# Minibinder design against YabP

The target is sporulation protein YabP from Eubacteriales.

Target sequence: MEDRIMKNHKISLFNRGSGSISGVREVISFDLNEIILDTEQGLLMIHGEDLHVTRLTVEKGEVEIEGVVDSFVYSDSGPGKGEKGGIMRRLFR

Starting binder: SAAERLKRKRRALETEGEVAADLAAQVAEAGKKDPEKGRRYLKMLMRFMELFEKQLAEVEEEEEEVKKKKKKKKKKKKKKSS

Here is the predicted structure of the unmutated complex.
Amino acid sequence: MEDRIMKNHKISLFNRGSGSISGVREVISFDLNEIILDTEQGLLMIHGEDLHVTRLTVEKGEVEIEGVVDSFVYSDSGPGKGEKGGIMRRLFR
Amino acid sequence: SAAERLKRKRRALETEGEVAADLAAQVAEAGKKDPEKGRRYLKMLMRFMELFEKQLAEVEEEEEEVKKKKKKKKKKKKKKSS
């Protein structure tokens, strides 16, 4: 019996302080300044301060966080493939 | 204030402790159905516990330093008042 929970990826952010992320396939790592999630839409890096997980439902692929969120940055984690200019040179501008 | 910030950190730590306990239950449940899932979720639990332990140590150190400052203030106050 297959569930499609991991297909839809959604981020909800309230007051830059409470976040809810769905479509999470795996929690790669987390600490106070960075949370890294493998999602249906790629590797998601969340940067901020005093970040902490308030809820983690691994079967459903849902993560809730709190803290001060600075950014959400997607990055393809696959070795070798790299999306179109996934790592564009910051010197490019 | 600093006291209020430390109080929030303590509450956050309590919440993360509850998440850790729930995560352990989830690992056990997943392992019954799918040992591969259980192992994967166990890695997540172990990393979560590592971060939780680190945060716990930081809060305890802050609380201990506050207590040490209070004890030193008390000693100074006792000397001054006698």

All structures and effects on binding described here are computed predictions, not measurements.

## The target segment from H52 to E59

In trial 1, E16D, L23Q and Q26E appear to impair predicted binding severely. In the starting design, binder E16 rests against target H52, L23 covers target L56, and Q26 hydrogen-bonds to the backbone of target L56 and V58. The variant cannot be placed reliably. Losing a nonpolar contact and an amide's hydrogen-bond donor could both contribute.

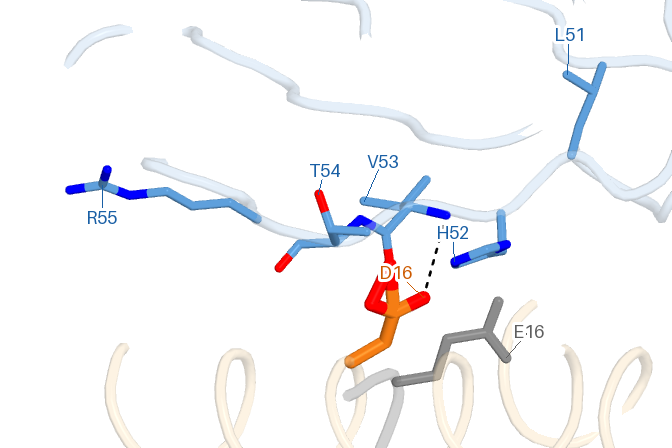
E16D beside target L51, H52, V53, T54 and R55, with the old side chain gray, the new one orange and the target blue. Each close-up shows one of several predicted models, with close polar atoms joined by dashes; some don't hold up in repeat predictions, and the text doesn't count them.

When introduced into the starting design in trial 2, E16D, Q26E and Y41E greatly weaken predicted binding. The binding mode is again uncertain. Binder Y41 normally lies against target V58, and glutamate is a poor substitute beside a nonpolar side chain, especially with acidic target E59 nearby. The two replacements shared with trial 1 are equally suspect.

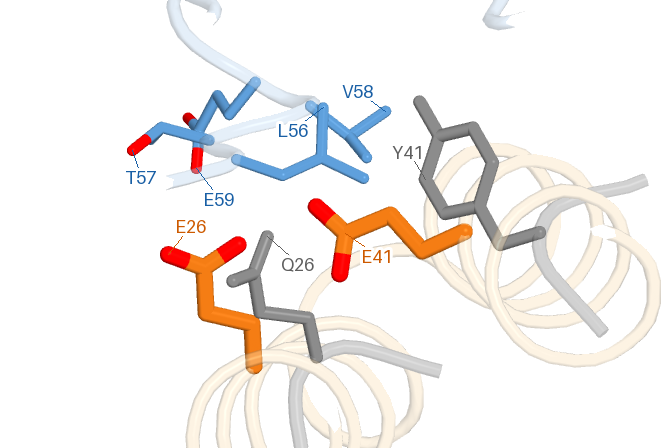
Q26E and Y41E with target L56, T57, V58 and E59.

## The target segment from E26 to L32

If trial 3's R5Y and E58D go ahead, the starting design is expected to be outperformed. Binder R5 has no persistent contact, whereas Y5 settles against target L32, plausibly because its ring can cover exposed leucine. D58 gives up a marginal contact with that residue. Binder K9 also reaches target L32, and R8 gains a salt bridge to target D50. Both replacements enter the working design.

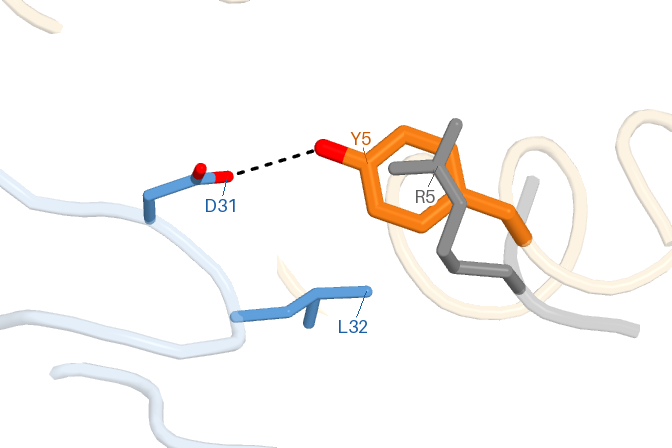
R5Y near target D31 and L32, with the old binder superposed on the new pose.

In trial 4, D22Y and F48M appear to be very damaging to predicted binding. Binder D22 only grazes target L56, but F48 sits among target V27, F30, V53 and L56. No dependable pose emerges for the variant. Flexible methionine may fill this hydrophobic patch less well than a ring, though the added bulk of Y22 could also interfere.

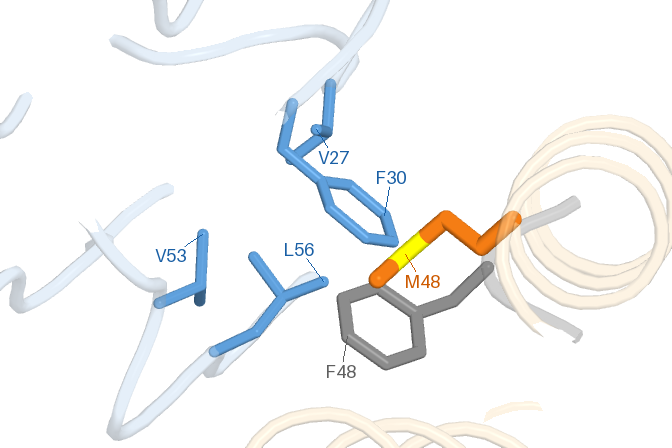
F48M among target V27, F30, V53 and L56.

Introduced together in trial 5, R47A and F52A lower predicted affinity. Binder R47 forms a salt bridge with target E26 and a hydrogen bond to the backbone of target I28, and alanine keeps neither. Binder position 52 only brushes target F30 before and after, while E16 loses contact with target H52 and V53. The missing arginine interactions offer a likely explanation.

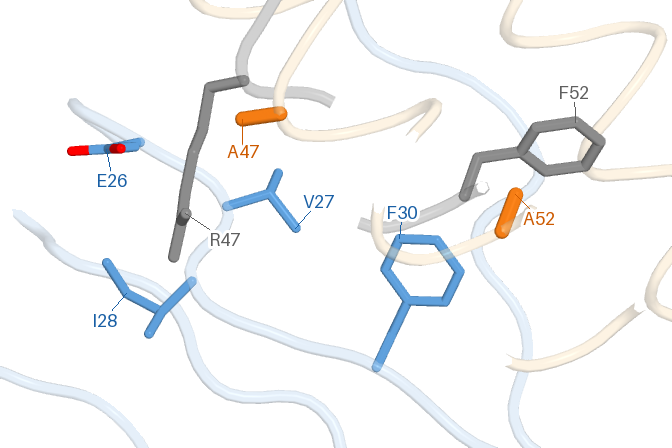
R47A and F52A with target E26, V27, I28 and F30.

## Polar contacts along the target strands

Should trial 6's Q26L and F52R go ahead, the working design is predicted to remain by far the better binder. Leucine cannot reproduce the hydrogen bonds from binder Q26 to the backbone of target L56 and V58, and R52 puts a charge near target F30. The variant's placement is unresolved. Every replacement of Q26 so far accompanies a large loss, although none is tested alone.

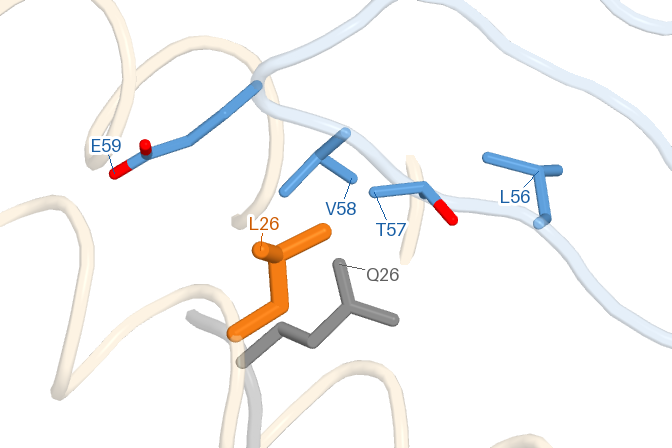
Q26L beside target L56, T57, V58 and E59, with the variant superposed on the earlier design's pose.

In trial 7, L13Q, R47M and F52D appear to reduce predicted affinity sharply. Methionine retains much of binder R47's length but cannot pair with target E26 or bond to the backbone of target I28 as arginine does. The other replacements make the fringe around target F30 more polar. Without a trustworthy pose, these explanations remain tentative.

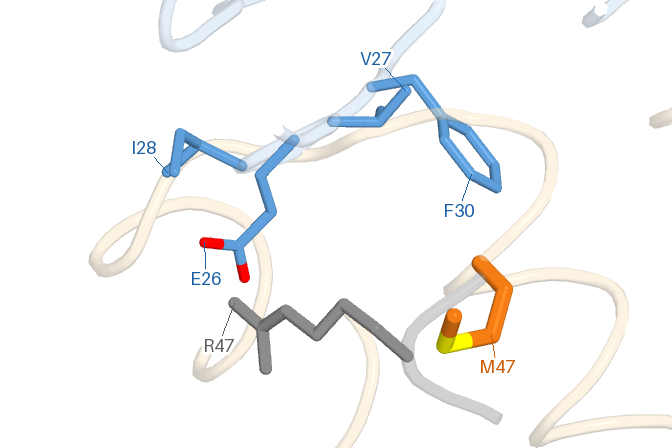
R47M near target E26, V27, I28 and F30, with the variant superposed on the earlier design's pose.

Placed in the working design in trial 8, R8L and V19L substantially impair modelled binding. Binder L8 merely skims target D50, where arginine makes a salt bridge. Binder L19 keeps valine's contacts with target V53 and R55 but trades T54 for L56, and E16 disengages from target H52 and V53. The lost charge pair, crowding by the larger leucine, or both may be responsible.

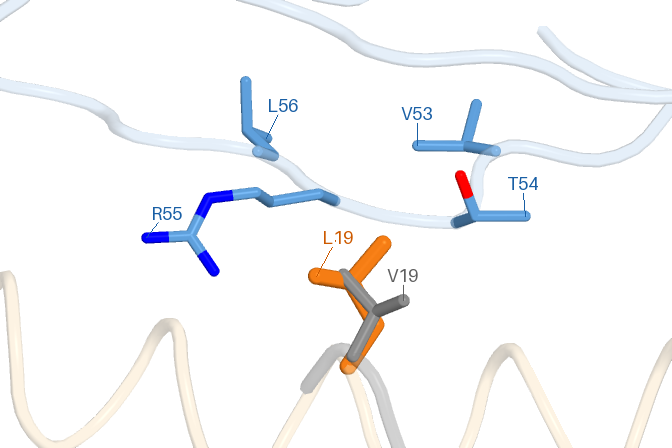
V19L against target V53, T54, R55 and L56.

## Around target F30, L32 and H52

With trial 9's A12M, E16A and E62G, the working design is expected to be surpassed. Binder A12 reaches only target H52, while M12 spans target F30, D31, L32 and H52. A16 stays against target F30 but gives up glutamate's contacts with target H52 and V53, including a backbone hydrogen bond. Binder position 62 remains out of contact. Methionine's broader coverage may outweigh those losses, and all three replacements are carried forward.

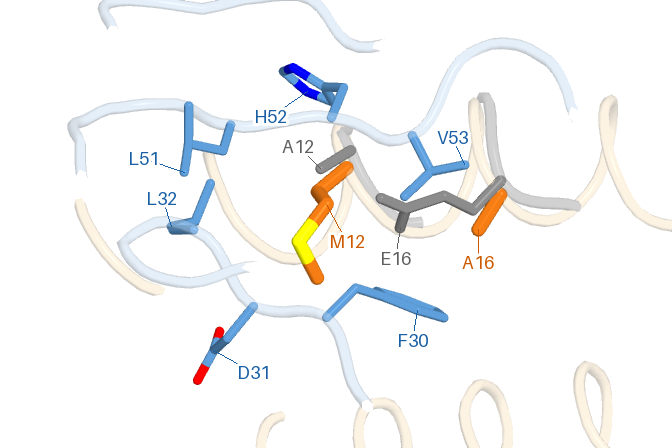
A12M and E16A with target F30, D31, L32, L51, H52 and V53.

In trial 10, K9Y and A21E appear to weaken predicted binding. Binder K9 forms a salt bridge with target D31 and touches target L32. Y9 contacts both and reaches target I87, but lacks the charge. Position 21 makes no lasting contact either way. Binder Y5 gains target N33, I87 and L91 as partners, while binder R8, V19 and Q55 each lose a contact, so the gains apparently fall short.

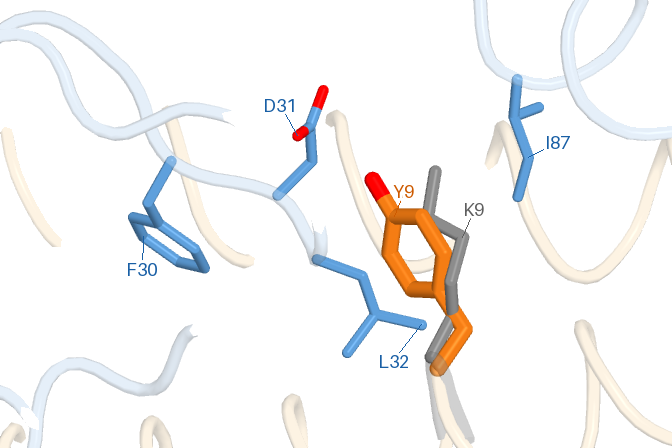
K9Y near target F30, D31, L32 and I87, with the old binder superposed on the new pose.

Brought in together in trial 11, A2L, K9Y and K33E reduce computed affinity. Binder Y9 again lies against target D31 and L32 without the salt bridge, and positions 2 and 33 stay clear of the target. Binder Y5 gains a hydrogen bond to target N33, but V19 loses target V53 and Q55 loses target D31. Here tyrosine may bring too little to offset lysine's lost charge.

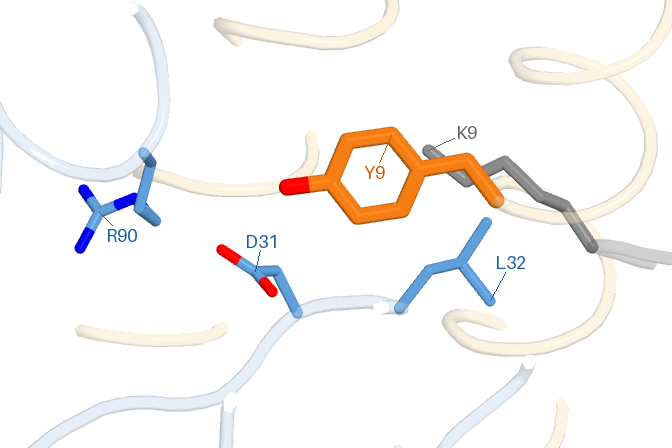
K9Y with target D31, L32 and R90.

If trial 12's M12Q, Y41A and M44A go ahead, the working design is predicted to stay the stronger binder. Binder Q12 keeps methionine's neighbors and adds hydrogen bonds to the backbone of target D31 and L51. A44 still touches target V58, but A41 hardly reaches it and loses tyrosine's hydrogen bond to the backbone of target E59. Thinner coverage of target V58 may cost more than the new bonds supply.

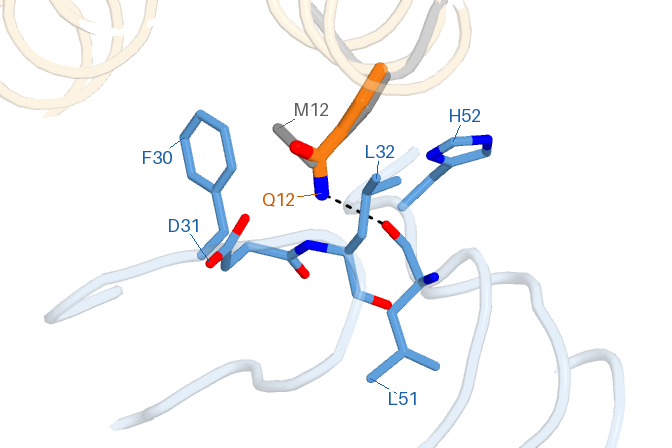
M12Q among target F30, D31, L32, L51 and H52.

## The L32 loop and the target's C-terminal helix

In trial 13, K9Y, K33E and Q55N appear to improve predicted binding. Binder Y9 trades the salt bridge for contact with target D31, L32 and I87 and a hydrogen bond to target R90. N55 keeps glutamine's bond to the backbone of target F30 while letting go of D31, and E33 makes no contact. Binder Y5 and L6 now reach target L91.

This variant differs from trial 11 only in having Q55N and lacking A2L, so the value of Y9 evidently depends on its surroundings. The shorter amide may help the binder settle against the target helix. All three replacements join the working design.

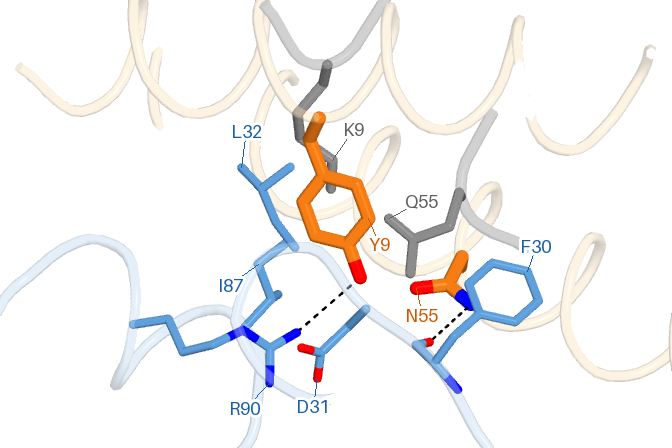
K9Y and Q55N with target F30, D31, L32, I87 and R90.

When introduced in trial 14, A2L and K54S impair predicted binding. Binder position 2 touches target L91 as either alanine or leucine, and position 54 has no steady partner. Elsewhere, binder L6 loses target L91 and Y41 loses its bond to the backbone of target E59, while L13, V19 and Q26 gain contacts. This mixed picture does not clearly explain the decline.

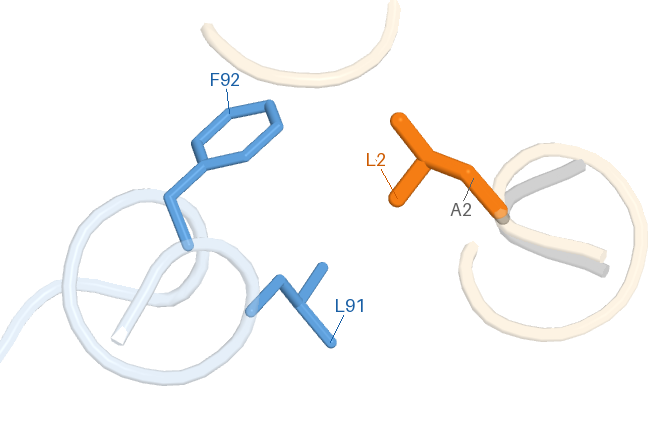
A2L beside target L91 and F92.

Should trial 15's Y5R, M12A and K69L go ahead, the working design is expected to remain far superior. Binder Y5 contacts target L32 and L91 and hydrogen-bonds to target N33 and R90, whereas R5 keeps only L91. A12 retreats to target H52 alone, and L69 loses lysine's contact with target F92. Reversing two earlier replacements uncovers target L32, probably a major part of the loss.

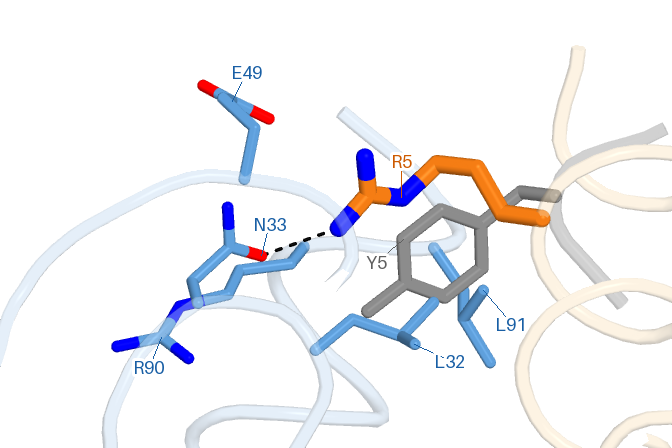
Y5R with target L32, N33, E49, R90 and L91.

In trial 16, L6P and A16L appear to cause a large drop in predicted affinity. Binder P6 loses leucine's contact with target L91, and neighboring Y5 comes away from target L32, N33 and L91. L16 touches target F30, as alanine does. Proline, which lacks a backbone NH, may distort the first helix, although the larger L16 cannot be ruled out.

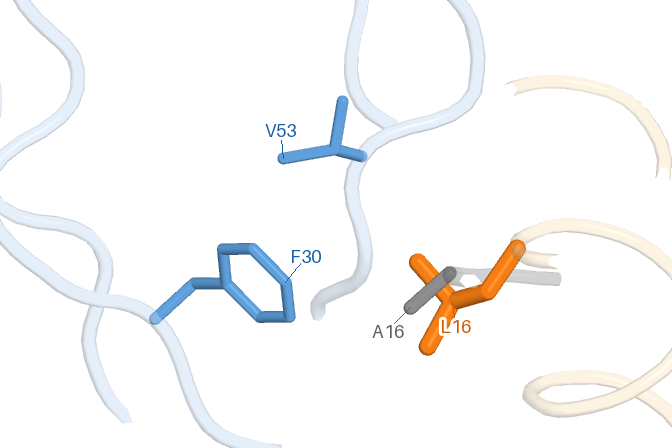
A16L near target F30 and V53.

## What the target favors

The best design comes from trial 13 and is predicted to bind far better than the start, with a confidently modelled interface. It carries R5Y, K9Y, A12M, E16A, K33E, Q55N, E58D and E62G.

Final binder: SAAEYLKRYRRMLETAGEVAADLAAQVAEAGKEDPEKGRRYLKMLMRFMELFEKNLADVEEGEEEVKKKKKKKKKKKKKKSS

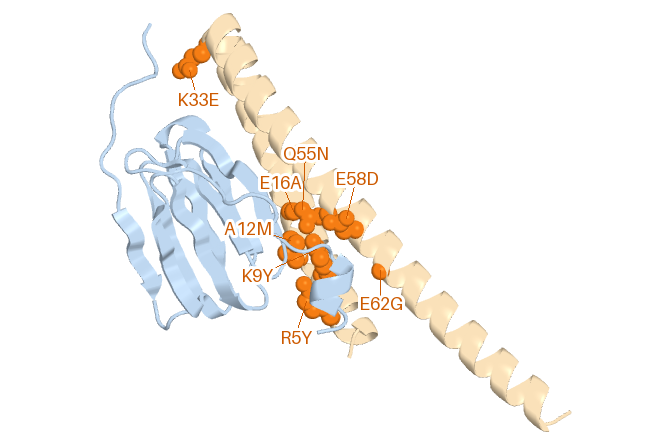
The final complex, with the target pale blue, the binder pale orange and side chains that differ from the start as orange spheres.

The predictions favor large, uncharged side chains around target F30, L32 and the C-terminal helix. Binder Y5 and Y9 combine nonpolar coverage with hydrogen bonds, M12 spans target F30 to H52, and L6 covers target L91. Y9 is favored only in the design that also has the short amide N55. Binder F48 and L51 supply further hydrophobic contact with target F30, as L23 does with target L56 and Y41 with target V58.

The favored polar anchors are binder R8 for target D50, R47 for target E26, and the Q26 amide for the backbone of target L56 and V58. The predictions disfavor removing these anchors, stripping the binder's rings at 5, 41 or 48, or putting proline in the first helix, and they lean toward small side chains at binder positions 2, 16 and 19. Because every trial combines replacements, each single-position preference remains an inference.